The target is an RrF2 family transcriptional regulator from Enterococcus.

Target sequence: MPYSTSFPLAIEVIIFIHINNEENCHEFLSTRIIAENLNIPLSTTIKIISKLIRSNLLESKEGAHGGIATKKDLSEISLYEVLVSVENNVSLFKIPKNFTSSMRKYQEIFDKGLAALNQLEDDTTVYLKEVSLKDLL

Starting minibinder: GKSIAEFWKEVREKFTKEVKEAAEKGEYTKKQRPLKILILSLFRHAAKDEKEKERIDEAIEELRKN

A model of the two together, with the target as the first chain:
């Protein structure tokens, strides 16, 4: 996954586990089964699941009937909560703090652009907090 | 019963069909459409059947028309 982030994959992992829990006799899924059914490398799946467990979105159980299950209802999990669970830095843009100097005549254009990017990031955060995983279904 | 893989494929196919039908009827808001596209894109990644991928692409296309 060259430029795909953990965020969209985490969404699919949680949804898959939740929907599968409704099916049957195996509420907890092995990480290998999750990776195989979602077509995600096992190592990536392990990393994502570990982060989601640390954030209390998933839980693990040892033993013959063990594996991974959801810990919260999908209506209680916002997209923002998933994002911050699997990303160290949730900022969408990396803007140099010292972008000035010889480009001073363009400073007003840069400042306007920076303000637009900050507004977009704020709007995106509000949006992600308003959307639950249940809303995606 | 069914294997987990068969169950998950059925979930993806039902969701894809329902989303396409709702999109054709104009039932989704501007905020809902990108959420459905996101999930369909993830399902497309998981899909191994080319016909399923084509149906997903048709559903995404329908969502983008509105």
């Amino acid at each position: 996954m060259p430029y795909s982030t953990s965020f969209p994959l985490a969404i699919e992992v949680i949804i898959f586990i939740h929907i599968n829990n409704e099916e049957n006799c195996h509420e907890f899924l092995s990480t290998r089964i999750i990776a195989e059914n979602l077509n995600i490398p096992l190592s990536t799946t392990i990393k994502i699941i570990s982060k989601l467990i640390r954030s209390n979105l998933l839980e693990s159980k040892e033993g013959a009937h063990g594996g991974i299950a959801t810990k919260k209802d999908l209506s209680e999990i916002s997209l923002y909560e998933v994002l911050v669970s699997v990303e160290n830095n949730v900022s969408l843009f990396k803007i140099p703090k010292n972008f000035t100097s010889s480009m001073r005549k363009y400073q007003e254009i840069f400042d306007k652009g920076l303000a637009a990017l900050n507004q977009l990031e704020d709007d995106t955060t509000v949006y992600l907090k308003e959307v639950s995983l249940k809303d995606l279904l | 019963g069914k294997s987990i893989a068969e169950f998950w494929k059925e979930v993806r196919e039902k969701f894809t069909k329902e989303v396409k039908e709702a999109a054709e009827k104009g039932e989704y808001t501007k905020k809902q459409r990108p959420l459905k596209i996101l999930i369909l894109s993830l399902f497309r990644h998981a899909a191994k059947d080319e016909k399923e991928k084509e149906r997903i692409d048709e559903a995404i296309e329908e969502l983008r028309k509105n």

All structures and outcomes here are computed, and none has been confirmed by experiment.

## Variant 1: F7L

Binder F7, in helix 1, packs against target I19 and E23. What happens with the smaller leucine?

Prediction: F7L is a better predicted binder and becomes the parent. Leucine keeps both contacts. Binder W8 trades target I19 for E12 and I15, binder K31 reaches target Y127, and two hydrogen bonds disappear, so no single contact explains the gain.

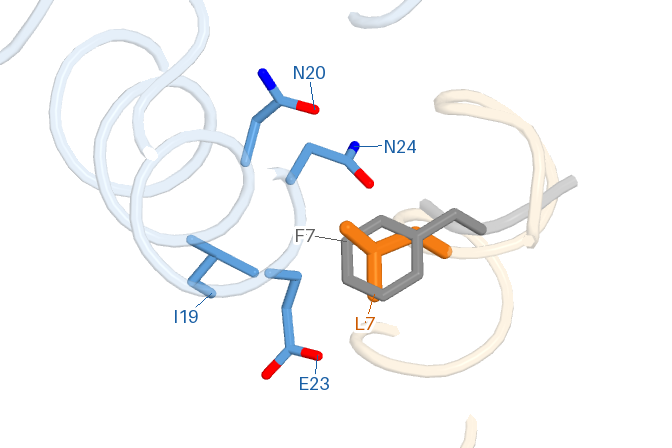
F7L beside target I19, N20, E23 and N24, with the old side chain gray, the new one orange and the target blue. Here and below, any dashes link polar atoms that lie close in one sampled model; some don't hold up in repeat predictions, and the text doesn't count them.

## Variant 2: L7Y+A46W

Binder L7 touches target I19 and E23, while A46, in helix 2, touches target L38. How do two aromatic replacements fare?

Prediction: The variant scores far below the parent, with no reliable bound arrangement. Tryptophan may crowd a site that holds only a methyl group, though tyrosine could also be responsible.

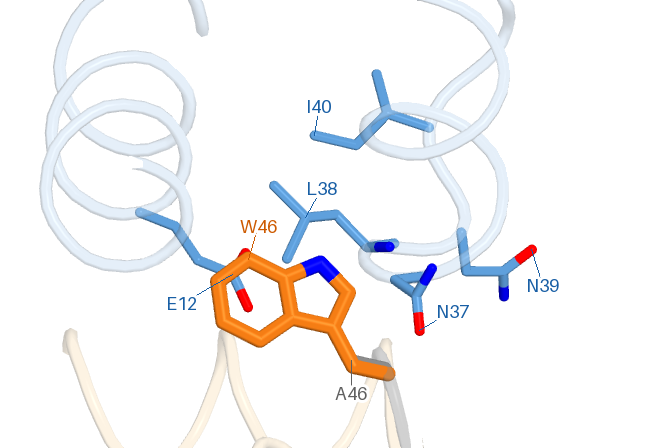
A46W laid onto the parent's pose, near target E12, N37, L38 and N39.

## Variant 3: I4F

Binder I4 lies against target F16 and I33. What does an aromatic ring do here?

Prediction: I4F is much less likely to bind, by the model, which cannot place it confidently. The rigid ring is probably too large for this hydrophobic patch.

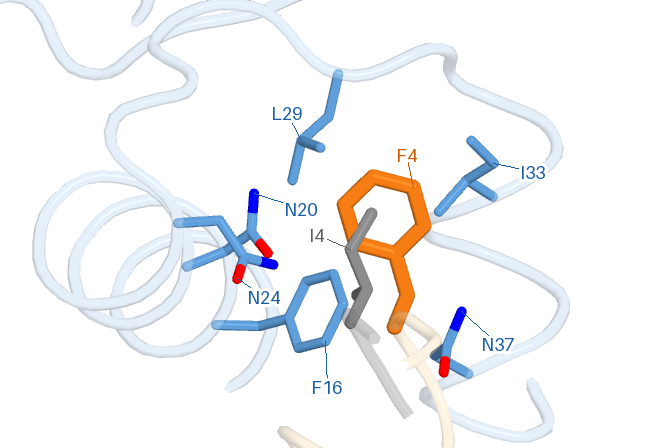
I4F among target F16, N20, L29 and I33.

## Variant 4: K36Y

Binder K36, in helix 2, hydrogen-bonds to the backbone of target L136. How does tyrosine compare?

Prediction: K36Y underperforms badly in silico and has no dependable pose. Lysine's flexible, positively charged side chain may suit the backbone oxygens at the end of the target chain in a way tyrosine cannot.

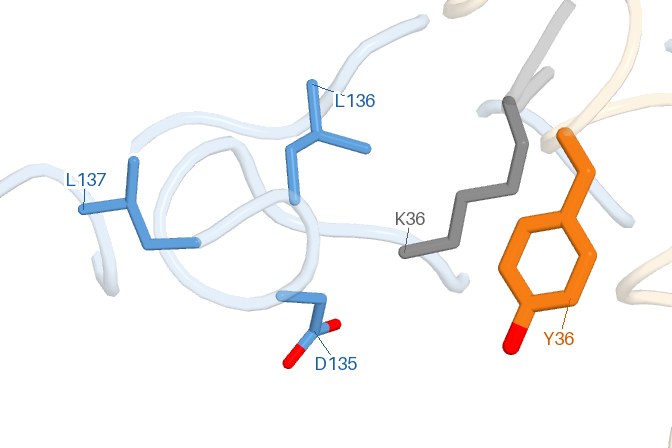
K36Y near target D135, L136 and L137.

## Variant 5: H45R

Binder H45 packs and hydrogen-bonds with target N39, a loop residue. What follows from a change to arginine?

Prediction: H45R outperforms the parent in silico and replaces it. Arginine forms a salt bridge with target E12 and hydrogen-bonds to the backbone of target L38 and N39. Its reach and charge plausibly explain the gain, although a few packing contacts elsewhere are lost.

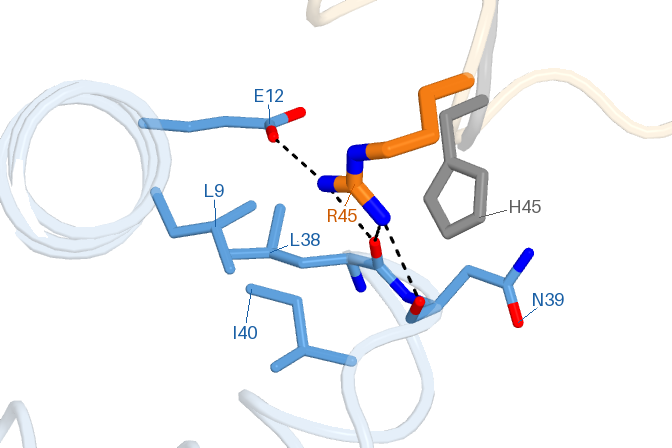
H45R with target L9, E12, L38 and N39.

## Variant 6: A5S

Binder A5 only grazes target N37. Does adding a hydroxyl matter?

Prediction: A5S is predicted to be neutral, and the parent stays. Serine is just as loosely associated with N37, and its hydroxyl apparently finds no steady partner.

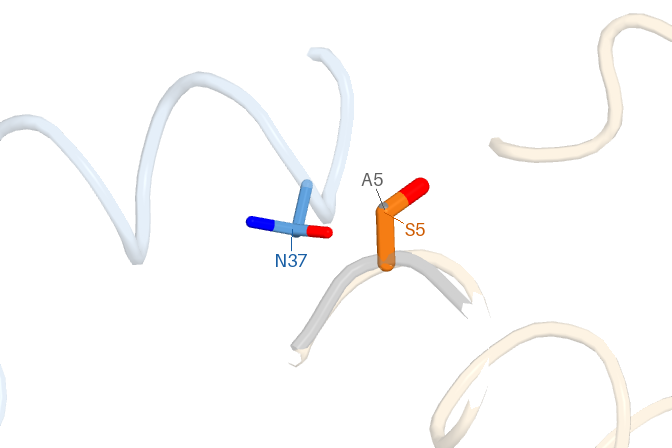
A5S next to target N37.

## Variant 7: I4L

In the parent, binder I4 contacts target F16, L29 and I33. How does its isomer leucine perform?

Prediction: I4L is a poorer predicted binder. It keeps F16 but exchanges L29 and I33 for the polar N20 and N37. Branching close to the backbone may fit this patch better.

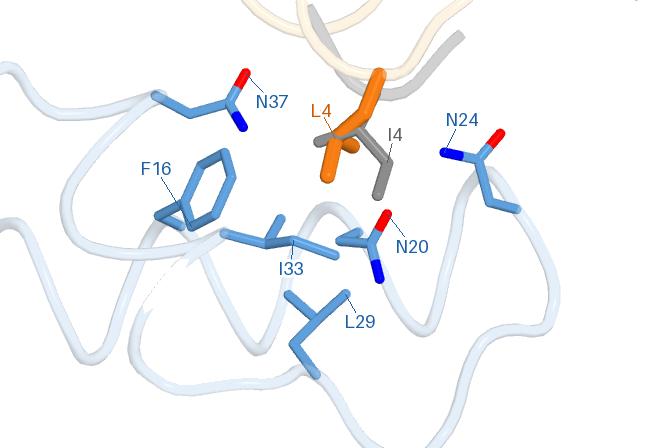
I4L among target F16, N20, L29, I33 and N37.

## Variant 8: A5P+L42M

Binder A5 sits at the fringe of target N37, and binder L42 packs on target P8 and E12. What do proline and methionine bring?

Prediction: The pair is predicted to be strongly deleterious. Proline still hardly meets N37, while methionine trades P8 for I11. Proline could disturb helix 1, or methionine could fit less snugly; the two effects cannot be separated.

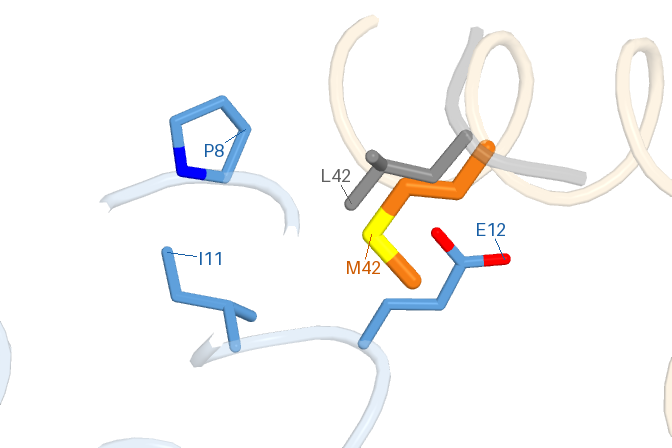
L42M with target P8, I11 and E12.

## Variant 9: L35I+I39Y

Binder L35 rests on target V131 and L136, and binder I39 also touches L136. What comes of reshaping both?

Prediction: This variant falls far below the parent in score, and its placement is uncertain. Tyrosine's bulk and hydroxyl may suit this aliphatic surface poorly, but isoleucine's different branching could contribute too.

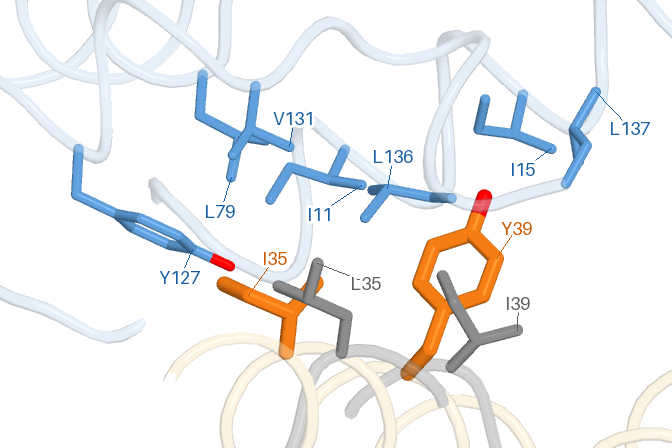
L35I+I39Y near target I11, Y127, V131 and L136.

## Variant 10: L42F

Binder L42 meets the target helix at P8 and E12. What is the effect of phenylalanine alone?

Prediction: By the model, L42F is far less likely to bind. The ring keeps both contacts and adds target I11, but binder R45 loses its hydrogen bond to the target N39 backbone. The extra bulk may disturb the neighbouring polar contacts.

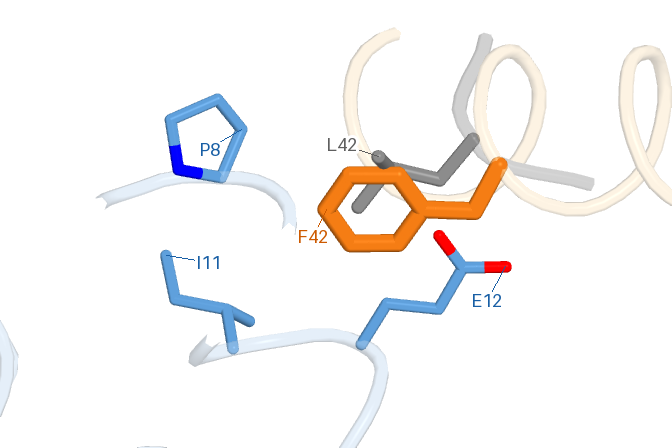
L42F with target P8, I11 and E12.

## Variant 11: I4V+F15M

Binder I4 touches target F16, L29 and I33, while binder F15 packs on target L137. How do valine and methionine do together?

Prediction: The variant scores above the parent and is carried forward. Valine contacts F16 and N20, and methionine retains L137. Helix 2 gains packing: binder L35 on target D135, binder L38 on target L136, and binder L42 on target I11. The slimmer side chains may let that helix settle closer, though neither can be credited alone.

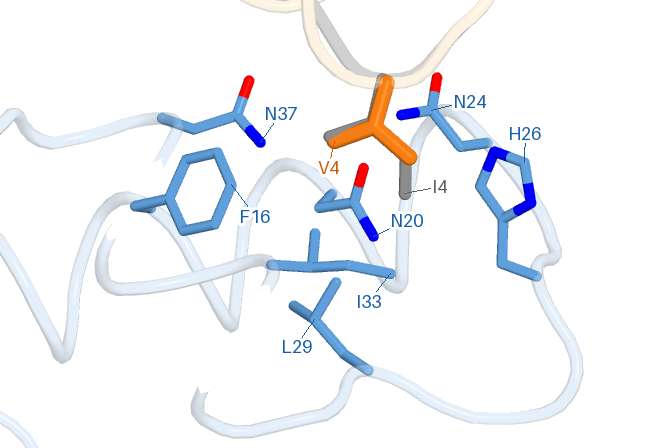
I4V among target F16, N20, L29 and I33.

## Variant 12: L7F+A46S

Binder L7 now only brushes target N24, and binder A46 packs on target L38. What happens when phenylalanine returns alongside a serine?

Prediction: The combination is more likely to bind, by the model, and becomes the parent. F7 spans target I19, N20, E23 and N24, while S46 keeps the L38 contact and hydrogen-bonds to target E12. Since leucine was favored in variant 1, either the preference at position 7 depends on context or serine supplies the gain.

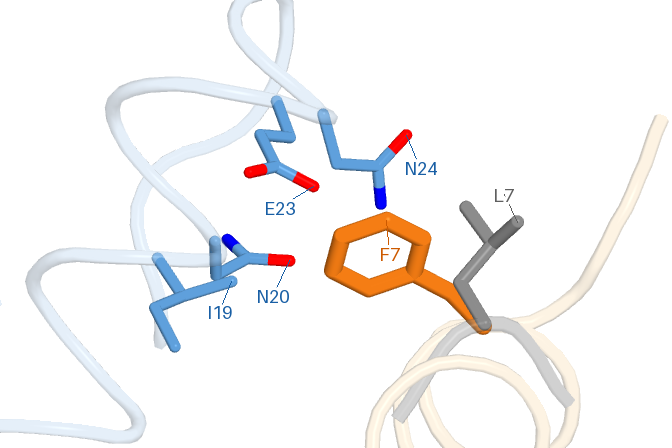
L7F beside target I19, N20, E23 and N24.

## Variant 13: L35A+K36A

Binder L35 covers target V131, D135 and L136, and binder K36 hydrogen-bonds to the backbone of target L137. What if both shrink to alanine?

Prediction: This is a much poorer predicted binder, with no trustworthy pose. Removing hydrophobic packing and a hydrogen-bond donor together probably loosens the hold on the target's C-terminus.

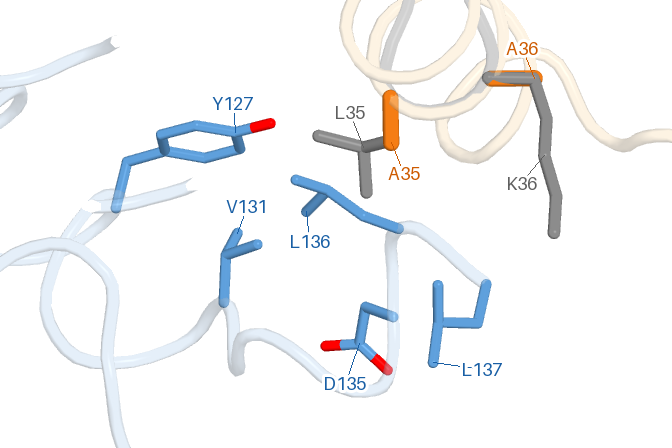
L35A+K36A laid onto the parent's pose, near target V131, D135, L136 and L137.

## Variant 14: M15A+S46N

Binder M15 touches target L137, while binder S46 hydrogen-bonds to target E12 and packs on target L38. How do alanine and asparagine compare?

Prediction: The variant underperforms the parent in silico. N46 keeps serine's contacts and adds a hydrogen bond to the target L38 backbone, but A15 makes no lasting contact. Lost packing on L137 is a plausible cause, though asparagine is not tested separately.

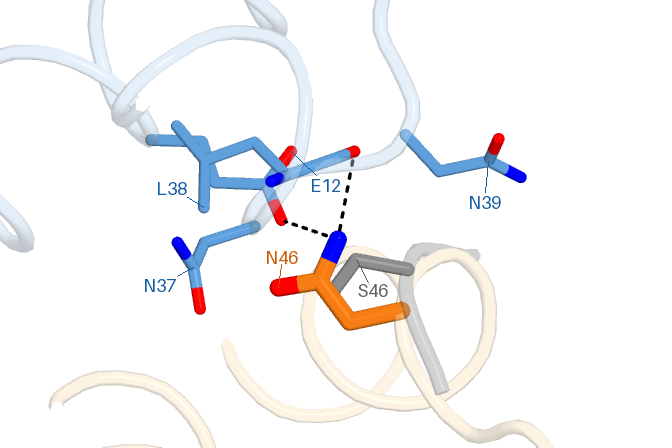
S46N with target E12, N37, L38 and N39.

## Variant 15: I39L+R45H

Binder I39 packs on target L136. Binder R45 touches target L9, pairs with E12 and hydrogen-bonds to the target backbone at L38 and N39. What do leucine and histidine change?

Prediction: The variant scores about level with the parent, which is retained. Histidine loses the salt bridge but still contacts target L38 and N39. Leucine reaches both L136 and L137, and binder K36 gains a hydrogen bond to the L136 backbone. These gains may offset the loss of arginine.

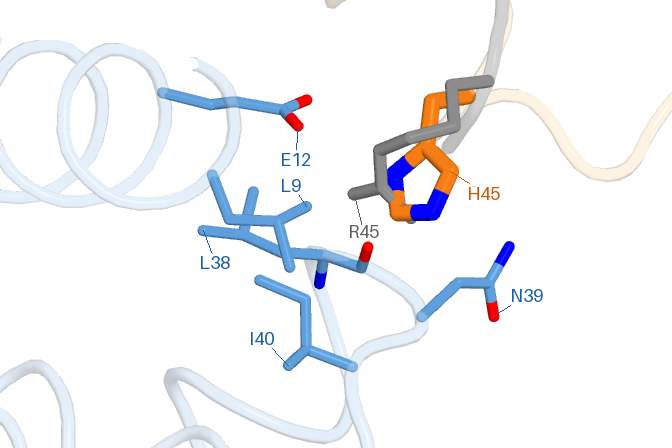
R45H with target L9, E12, L38 and N39.

## Variant 16: W8F+K36A

Binder W8 packs against target F16, I19 and L38, and binder K36 bonds to the target L137 backbone. What results from making both smaller?

Prediction: The replacements are predicted to be highly deleterious, leaving the binder's position unresolved. Phenylalanine may underfill tryptophan's hydrophobic site, but losing the lysine could be enough by itself.

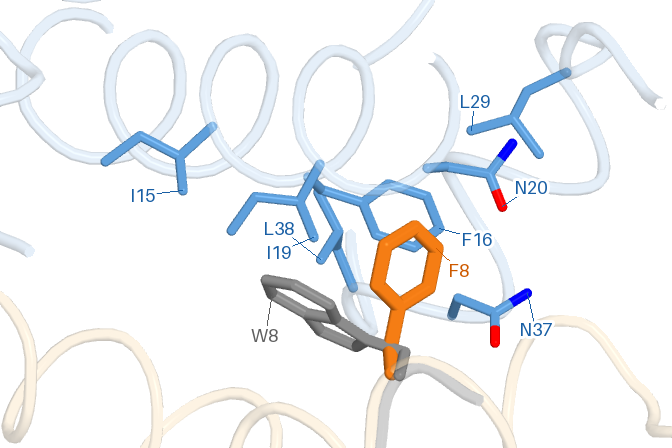
W8F laid onto the parent's pose, near target F16, I19 and L38.

## Variant 17: K36L+L38I

Binder K36 hydrogen-bonds to the target L137 backbone, and binder L38 packs on target L136. How do leucine and isoleucine fare in their places?

Prediction: The variant scores far below the parent, and no convincing complex emerges. Leucine's side chain cannot donate a hydrogen bond, which fits the other results at position 36. Isoleucine's share is unknown.

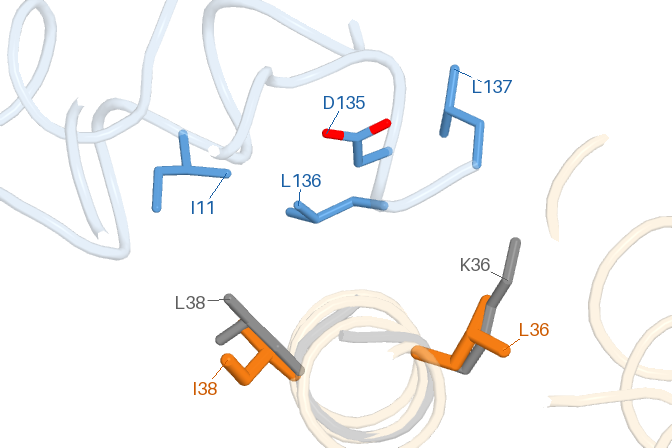
K36L+L38I laid onto the parent's pose, near target I11, D135, L136 and L137.

## What the target favors

Variant 12 is the best design overall and a far better predicted binder than the start, with a confidently modelled interface. It carries I4V+F15M+H45R+A46S, with position 7 back to phenylalanine.

Final sequence: GKSVAEFWKEVREKMTKEVKEAAEKGEYTKKQRPLKILILSLFRRSAKDEKEKERIDEAIEELRKN

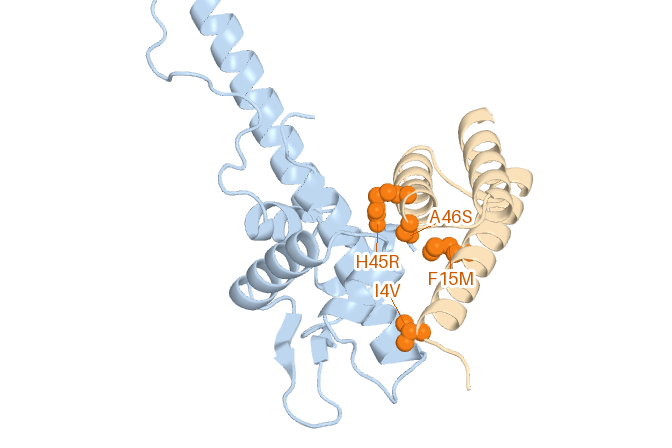
The final complex, with the target pale blue, the binder pale orange and side chains that differ from the start as orange spheres.

On binder helix 1, the predictions favor a compact, beta-branched residue at position 4, such as valine or isoleucine, against target F16 and I33. W8 and F7 cover the surface around target I19, although leucine can also serve at 7. Position 15 appears to need a hydrophobic side chain long enough to reach target L137.

On helix 2, they favor aliphatic residues at binder positions 35, 38 and 39 around target L136, with K36 bonding to the target's terminal backbone. Near target E12, the preferred set is leucine at 42, arginine at 45 and a small residue such as serine at 46, though histidine at 45 does about as well when paired with leucine at 39.

The predictions argue against phenylalanine at 4 or 42, leucine at 4, and replacing K36, since every variant lacking that lysine scores far lower. Large aromatics at 39 or 46, proline at 5 and trimming positions 8, 15 or 35 are also suspect, but each is seen only alongside another replacement.